The target is a bacterial protein containing an AraC-type arabinose-binding/dimerisation domain, and the sequence shown may be just one domain of it. Its site combines short stretches of strand with loops rich in acidic residues.

Target sequence: MPRLIEQPVIVKAAGNKPKQIEEFVGRVNSGDESISIARMVSPGGWVEPAQTPDFREMSVVLKGTLQVETREGICEVKAGQAIVLEPGEWVRYSTPDPDGAEYIAVCTPAFSPETVHRDEES

Starting antibody Fv: VH: EVQLVQSGAEVKKPGSSVKVSCKASGGSIRNQRISWVRQAPGQGLEWMGGILFVRDRANYAQKFQGRVTITADESTSTAYMELSSLRSEDTAVYYCARPIITTEPYTIWGQGTLVTVSS VL: NFMLTQPHSVSESPGKTVTISCTRSSGKILRNRVYWYQQRPGSAPTTVIYRDDKRPSGVPDRFSGSIDSSSNSASLTISGLKTEDEADYYCQSDDSREDDRVFGGGTKLTVL

Computed backbone of the complex, before any changes:
């Protein structure tokens, strides 16, 4: 029997500005530990601290541009594109464009504060 | 087609400096990190440092800290590596390299620049 | 700082299989992706394995990579050895938090 997730829960975002994180599936809303799925609505100029997560994170951009800085450089992920970050990869996410971005983030295993491993710097 | 073309071979005296160029073609390098790797004759590969063009920010391997300077000129799509206080053990082929970030990512290497340090 | 240790040389006959090890001295190899490069004499290195076990387009499927977390090591395996596989092979890993990159010492593969 399938499960209908009728509403997401709002999760607090890290970073320099308020950002809307709607978790549909994951540890908080549905109790799933193997995967989390969240809709991100980021304002223009949002930047979060760098991180080296223990989870894989996949982001599909619906509107705007997600800027993804890694040790190899900066990837600009535009609407209709996706990016895959493997566990242990250093990454800093931002939405520098004035219109911000809307994207779907999927983590395997599910996101948690204990596995995100954000850097101390800002 | 993306390519990295390096400056030509150089012969240097101990105590001098050398500056090797690495010009990128085929697409923007603004968001790409260029790395520098050297290889002494008969020896292995040794990472020296790199630069992210858009940040104009270099980072260096600890072994080379204080002797190497990596810079970039976005207008010419060219990275530079300068090694000072040259010694005979700095004789090596110097490579630049950059990532190509696609669905199947890979690394592109320059052709190499031989620097010979001899008296 | 960490080191990557490879055997200095390996040799094997055409058609056989060889495995080249790459052992990390500190920090976990699983968190820091491993890359393998092939270098023929007089040429720049080329990638044969990226992100532990992935092959770039154009690299024969007889090349494979693996990770053994219990020994904190990576391996490059080349099956069906051909004379054109004779080259030096380097592993590379990093410390993503410190933006530090290290090559192994290299392994000379001889195909006899």
């Amino acid at each position: 029997m399938p499960r209908l997730i009728e509403q997401p829960v709002i999760v607090k975002a890290a970073g320099n500005k308020p950002k809307q994180i709607e978790e549909f599936v994951g540890r908080v809303n549905s109790g799933d530990e193997s995967i989390s799925i969240a809709r991100m609505v980021s304002p223009g100029g949002w930047v979060e601290p760098a991180q080296t997560p223990d989870f894989r994170e996949m982001s599909v951009v619906l509107k705007g541009t997600l800027q993804v800085e890694t040790r190899e450089g900066i990837c600009e992920v535009k609407a209709g594109q996706a990016i895959v970050l493997e566990p242990g990869e250093w990454v800093r996410y931002s939405t520098p464009d004035p219109d911000g971005a809307e994207y779907i983030a999927v983590c395997t295993p599910a996101f948690s504060p204990e596995t995100v491993h954000r850097d101390e710097e800002s | 087609e993306v390519q990295l073309v390096q400056s030509g071979a150089e012969v240097k005296k101990p105590g001098s400096s050398v500056k090797v160029s690495c010009k990128a073609s085929g697409g923007s390098i603004r968001n790409q990190r260029i790395s520098w790797v050297r290889q002494a004759p008969g020896q292995g590969l040794e990472w020296m440092g790199g630069i992210l063009f858009v940040r104009d920010r270099a980072n260096y391997a600890q072994k080379f800290q204080g002797r190497v300077t990596i810079t970039a000129d976005e207008s010419t799509s060219t990275a530079y590596m300068e090694l000072s206080s040259l010694r005979s053990e700095d004789t090596a082929v110097y490579y630049c390299a950059r990532p190509i970030i696609t669905t199947e990512p890979y690394t592109i290497w320059g052709q190499g620049t031989l620097v010979t340090v001899s008296s | 700082n960490f080191m990557l240790t490879q055997p200095h040389s390996v040799s094997e006959s055409p058609g056989k299989t060889v495995t080249i090890s790459c052992t990390r001295s500190s920090g976990k190899i699983l968190r820091n992706r491993v890359y393998w490069y092939q270098q023929r004499p007089g040429s720049a290195p080329t990638t044969v394995i990226y992100r532990d076990d992935k092959r770039p387009s154009g690299v024969p499927d007889r090349f494979s990579g693996s990770i053994d977390s219990s020994s904190n090591s990576a391996s490059l395996t080349i099956s069906g050895l051909k004379t054109e596989d004779e080259a030096d092979y380097y592993c590379q890993s990093d410390d993503s938090r410190e933006d530090d990159r290290v090559f192994g010492g290299g392994t000379k593969l001889t195909v006899l």

Every structure and binding outcome here is computed, not measured. Binder residues carry H: (heavy) or L: (light) and are numbered sequentially along each chain, while target residues have no prefix. Each mutant is made from and compared with the incumbent, the best design so far.

## Mutant 1

Q: L:Arg97 hydrogen-bonds to Thr52, salt-bridges Asp119 and bonds through its backbone to Arg71. Is predicted binding with L:p.Arg97Asp tighter, looser or the same?

A: Much looser. The mutant cannot be placed reliably on the target. Repulsion between the new carboxylate and Asp119 is one possible cause.

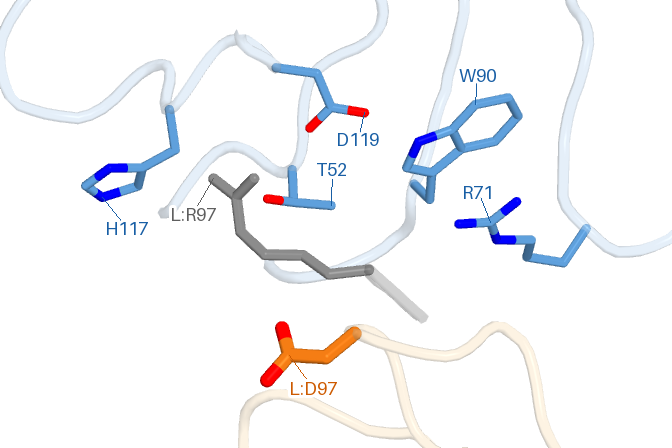
L:p.Arg97Asp overlaid on the earlier pose, with the old side chain gray, the new orange, and target residues including Thr52, Arg71 and Asp119 blue. Each close-up shows one of several predicted models, with close polar atoms joined by dashes; the discussion ignores those that don't recur across predictions.

## Mutant 2

Q: L:Asp99 lies against Arg71 in a salt bridge. If L:p.Asp99Gly were made, would modelled binding suffer?

A: Yes, it would. Glycine only grazes Arg71, and the missing charge pair probably outweighs contacts gained elsewhere.

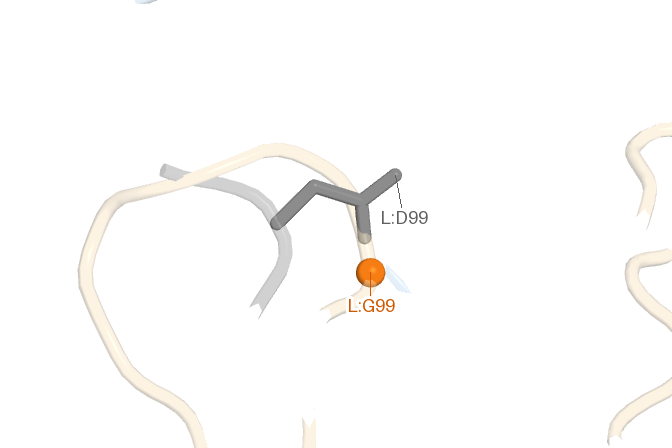
L:p.Asp99Gly, with the old binder overlaid on the new pose and no target residue near enough to draw.

## Mutant 3

Q: H:Leu52 rests on Ile74. How does H:p.Leu52Met affect the computed favourability of binding?

A: It is essentially unaffected, so the incumbent stays. Methionine meets Gly73 instead, apparently an even trade.

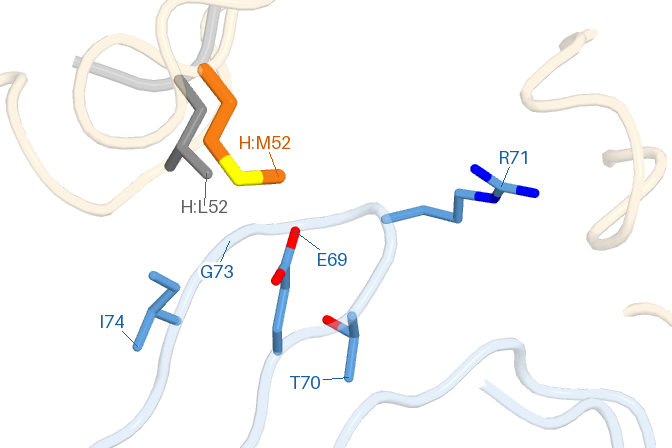
H:p.Leu52Met beside Glu69, Gly73 and Ile74.

## Mutant 4

Q: L:Arg101 salt-bridges Glu72 and hydrogen-bonds to the Arg71 backbone. What is the prediction for L:p.Arg101Ala: tighter, looser or the same?

A: Far looser. No dependable binding arrangement emerges. Alanine can supply neither interaction, which suggests that arginine anchors this loop.

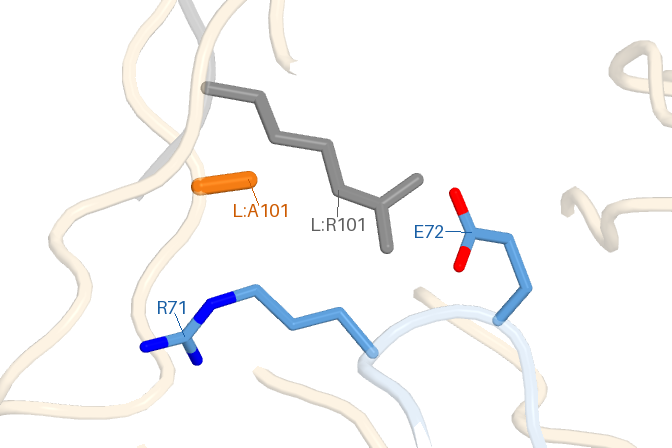
L:p.Arg101Ala with Arg71 and Glu72.

## Mutant 5

Q: L:p.Asp99Thr replaces the aspartate paired with Arg71. Would predicted binding suffer?

A: Yes, severely, and the complex has no well-defined geometry. Lost charge likely hurts, as with glycine, though the contacts cannot explain why threonine fares worse.

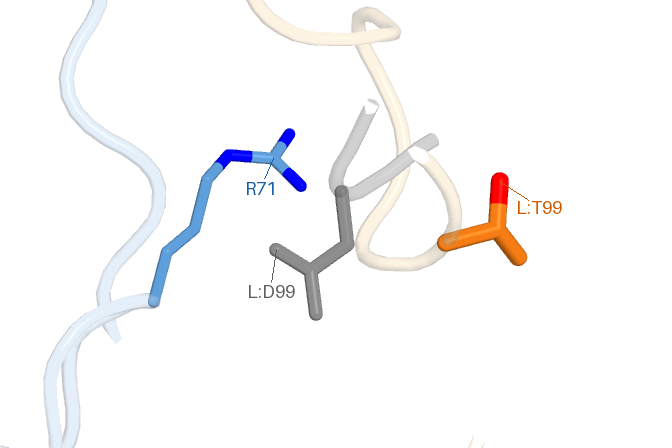
L:p.Asp99Thr next to Arg71.

## Mutant 6

Q: L:Ser96 touches Trp90, hydrogen-bonds to the Gly88 backbone and bonds through its own backbone to Arg71. How does L:p.Ser96Gln affect the modelled favourability of binding?

A: It goes up, and this mutant becomes the incumbent. Glutamine keeps the Arg71 bond, lies along Gly88 and Glu89, and hydrogen-bonds to the Trp90 backbone. Its longer reach seems to bring a neutral amide to a suitable partner.

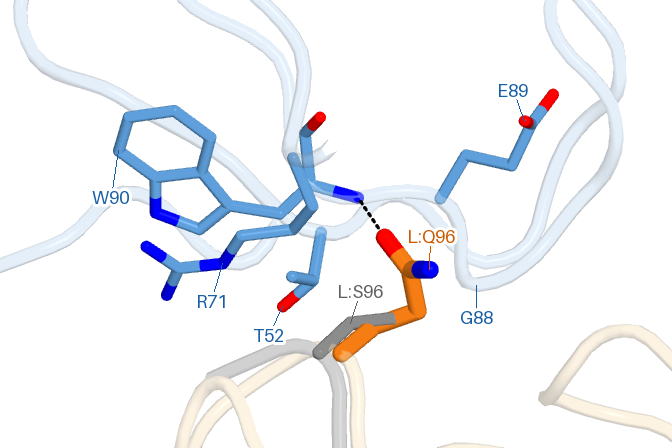
L:p.Ser96Gln among Arg71, Gly88, Glu89 and Trp90.

## Mutant 7

Q: H:Ile101 sits against Cys75. Does H:p.Ile101Phe make computed binding tighter, looser or the same?

A: About the same, so isoleucine stays. The ring covers Glu72 and Gly73 as well as Cys75, without evident benefit.

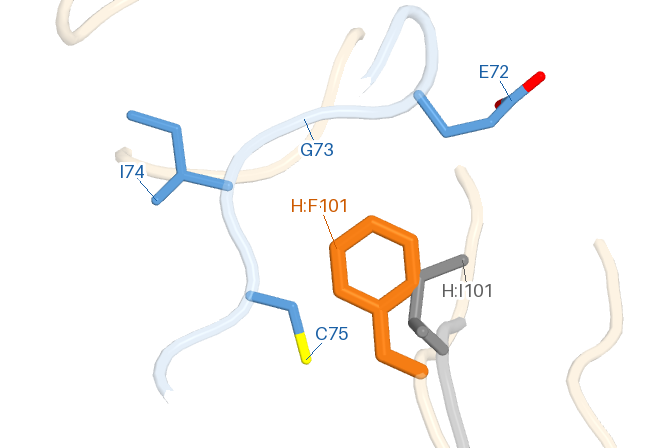
H:p.Ile101Phe near Glu72, Gly73 and Cys75.

## Mutant 8

Q: H:Arg33 hydrogen-bonds to the Arg71 backbone and leans on Glu72, sharing a backbone hydrogen bond with it. Would predicted binding suffer under H:p.Arg33Tyr?

A: No, it would actually improve, and the edit is carried forward. Tyrosine rests on Glu72 without either bond, and L:Arg101 loses its salt bridge. New packing by H:Leu52 on Glu69, H:Ile101 on Gly73 and L:Gln96 on Arg71 may more than compensate.

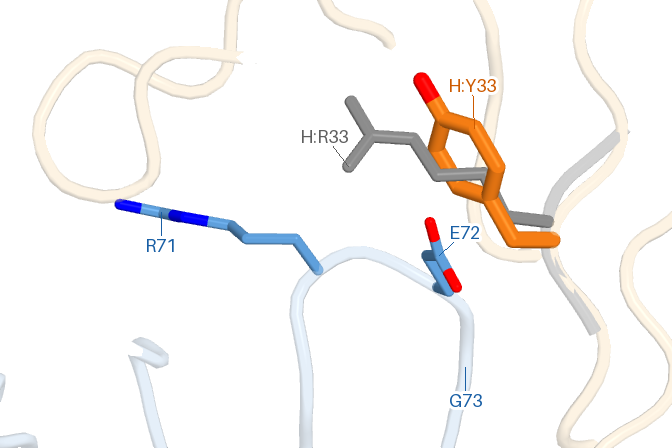
H:p.Arg33Tyr beside Arg71, Glu72 and Gly73.

## Mutant 9

Q: L:Arg51 forms a salt bridge with Glu89. What does L:p.Arg51His do to the expected favourability of binding?

A: It rises, giving a new incumbent. Histidine makes no lasting target contact, but L:Arg101 regains its bridge to Glu72. The benefit may be indirect, perhaps from less crowding of positive charge near L:Arg33, which can pair with Glu89 itself.

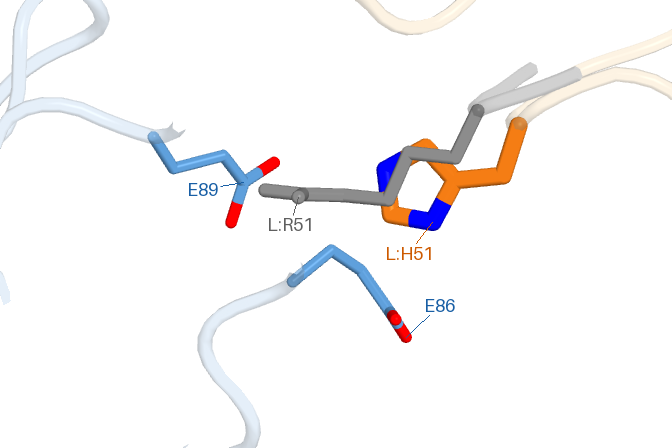
L:p.Arg51His with Glu86 and Glu89.

## Mutant 10

Q: H:Asn31 touches Ile74, and their backbones hydrogen-bond. Is modelled binding with H:p.Asn31Lys tighter, looser or the same?

A: Much the same, and the edit is dropped. Lysine keeps those contacts, hydrogen-bonds to Gln67 and salt-bridges Glu76. The cost of stripping water from these groups may cancel the gain.

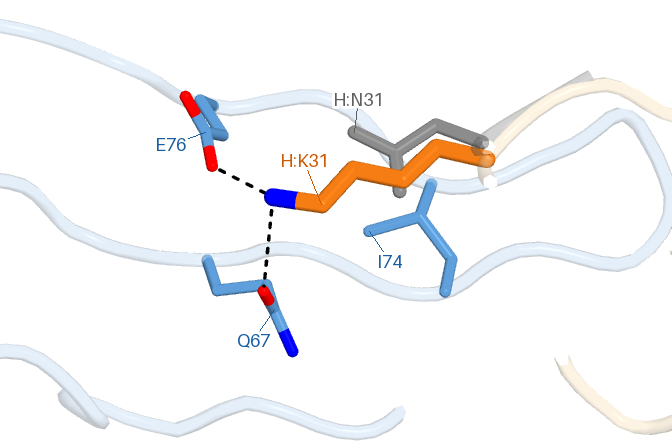
H:p.Asn31Lys near Gln67, Ile74 and Glu76.

## Mutant 11

Q: L:Arg97 now touches and hydrogen-bonds to Thr52, while its backbone bonds to Arg71. If L:p.Arg97Thr were made, would computed binding suffer?

A: No, it would hold roughly steady, and the incumbent stays. Only the Arg71 bond remains. The arginine side chain thus looks dispensable, and aspartate's earlier penalty probably reflects its negative charge.

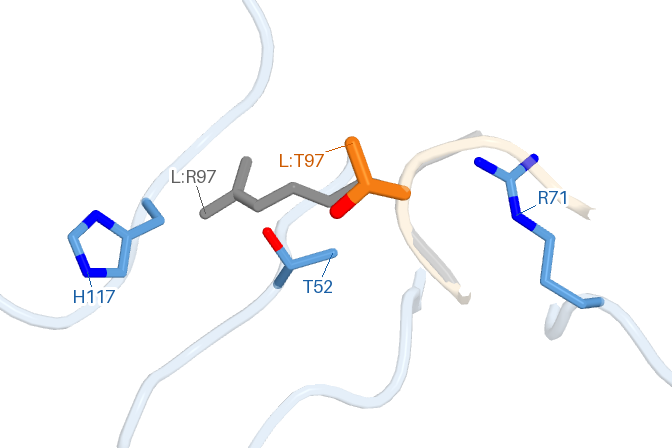
L:p.Arg97Thr with Thr52, Arg71 and His117.

## Mutant 12

Q: L:Gln96 nestles against Arg71, Gly88 and Glu89, hydrogen-bonding to Arg71, Glu72 and the Trp90 backbone. How does L:p.Gln96Lys affect the predicted favourability of binding?

A: It drops sharply. Lysine retains only the Gly88 contact. Despite the acidic neighbours, its charge apparently cannot replace an amide that both donates and accepts hydrogen bonds.

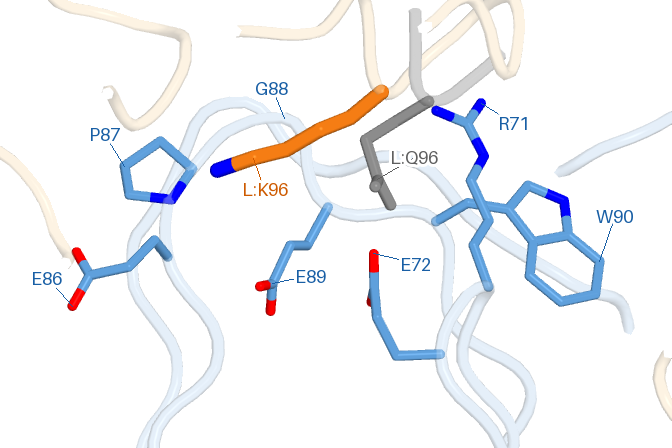
L:p.Gln96Lys among Arg71, Glu72, Gly88 and Trp90.

## Mutant 13

Q: H:Arg55 salt-bridges Glu69 but lies near the positive Arg92. With H:p.Arg55His, is expected binding tighter, looser or the same?

A: Roughly the same, so arginine stays. Histidine touches and hydrogen-bonds to Glu69. Reduced repulsion plausibly offsets the lost bridge.

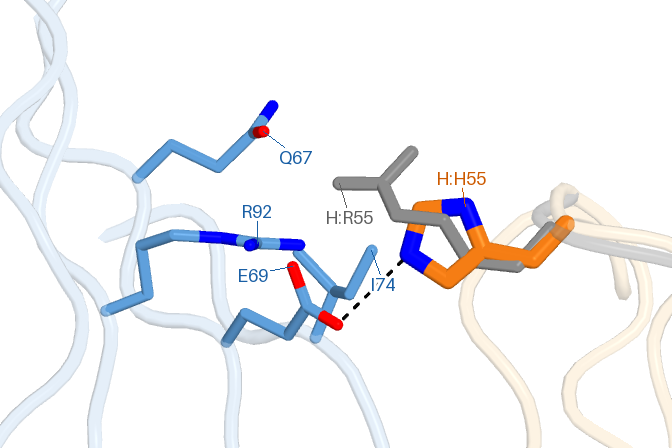
H:p.Arg55His beside Glu69 and Arg92.

## Mutant 14

Q: L:p.Gln96Met replaces the glutamine that hydrogen-bonds to Glu72 and the Trp90 backbone. Would modelled binding suffer?

A: Yes, greatly. Methionine keeps the backbone bond to Arg71 and still meets Gly88 and Glu89, so similar bulk seems insufficient without the amide's hydrogen bonds.

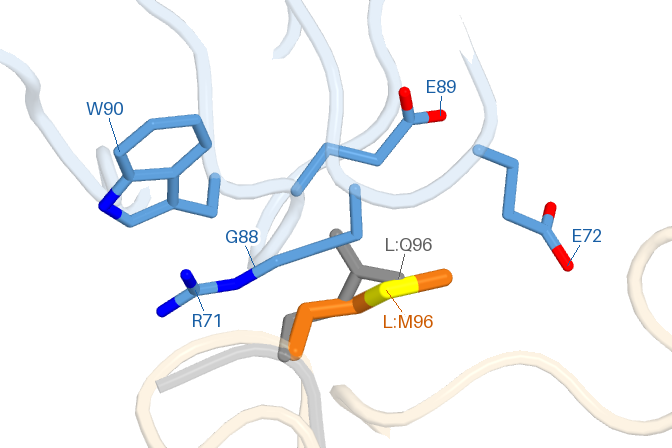
L:p.Gln96Met with Glu72, Gly88, Glu89 and Trp90.

## Mutant 15

Q: L:Gln96 links Glu72 with the Trp90 backbone. How does L:p.Gln96Asn affect the computed favourability of binding?

A: It goes down. Asparagine holds the Arg71 bond and touches Glu89, but its amide, one carbon shorter, appears unable to reach either partner. The L:Arg101 salt bridge also disappears.

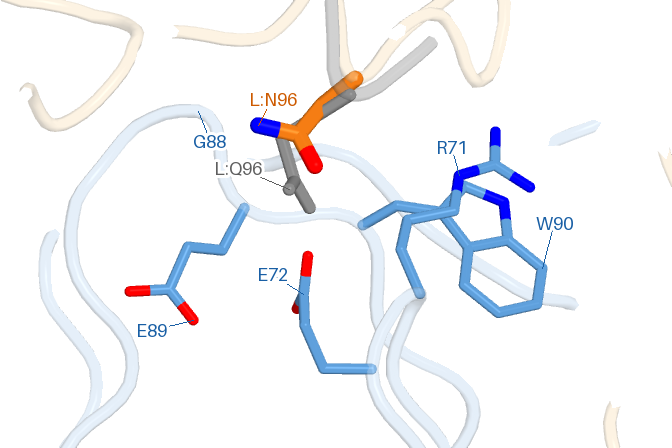
L:p.Gln96Asn near Arg71, Glu72, Glu89 and Trp90.

## Mutant 16

Q: H:Tyr33 rests on Glu72. What is the predicted verdict on H:p.Tyr33Trp: tighter, looser or the same?

A: Far looser. Tryptophan still meets Glu72 and adds a backbone bond to it, but H:Ile101 leaves Gly73 and L:Arg33 loses its bond to Pro87. The larger ring may shift the interface in a way that new polar contacts cannot repay.

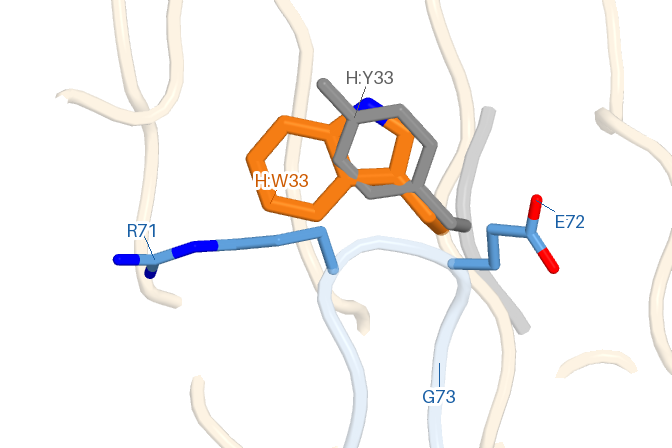
H:p.Tyr33Trp beside Arg71, Glu72 and Gly73.

## Mutant 17

Q: H:Ser28 has no persistent target contact. If H:p.Ser28Asn were made, would expected binding suffer?

A: No, it would stay about level, and serine is retained. Asparagine merely brushes Glu76. L:Arg31 and L:Arg101 lose salt bridges, and the contacts do not explain why this costs so little.

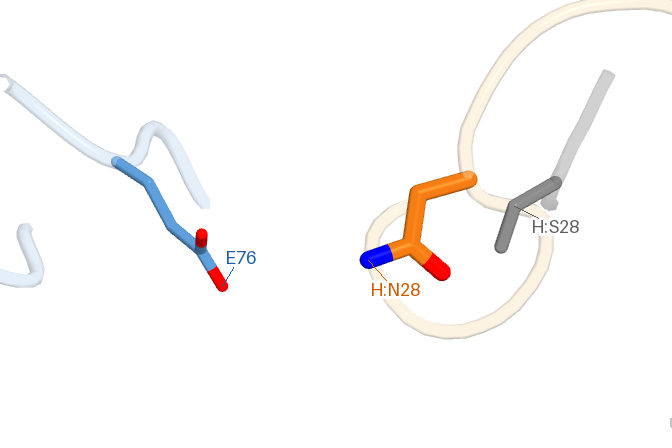
H:p.Ser28Asn near Glu76.

## The resulting design

The best design combines L:p.Ser96Gln, H:p.Arg33Tyr and L:p.Arg51His, and is predicted to bind far better than the start.

Its sequence: VH: EVQLVQSGAEVKKPGSSVKVSCKASGGSIRNQYISWVRQAPGQGLEWMGGILFVRDRANYAQKFQGRVTITADESTSTAYMELSSLRSEDTAVYYCARPIITTEPYTIWGQGTLVTVSS VL: NFMLTQPHSVSESPGKTVTISCTRSSGKILRNRVYWYQQRPGSAPTTVIYHDDKRPSGVPDRFSGSIDSSSNSASLTISGLKTEDEADYYCQSDDQREDDRVFGGGTKLTVL

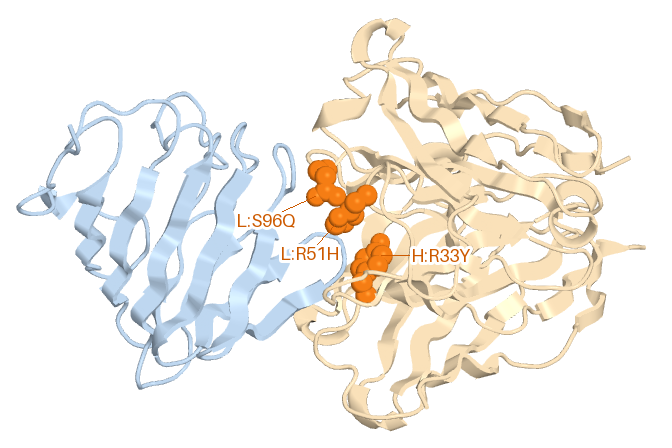
The whole final complex, with the target pale blue, the binder pale orange and side chains that differ from the start as orange spheres.

## What this target wants

The predictions favour a grip centred on Arg71 and Glu72, with a carboxylate at L:Asp99, a long positive side chain at L:Arg101 and a neutral amide of glutamine's length at L:Gln96. Against Glu72, H:Tyr33 is preferred to arginine or tryptophan. L:His51 is preferred to arginine, so an acidic surface does not reward every positive charge.

Around this core, H:Asn31 and H:Leu52 cover Ile74, while L:Arg31 and L:Arg33 pair with Asp54 and Glu89. The edits tried at heavy positions 28, 31, 52, 55 and 101 make little predicted difference, even when they add contacts.

The predictions argue against removing the charge of L:Asp99 or L:Arg101, putting aspartate in place of L:Arg97, enlarging H:Tyr33 to tryptophan, or giving L:Gln96 a shorter, positive or nonpolar replacement.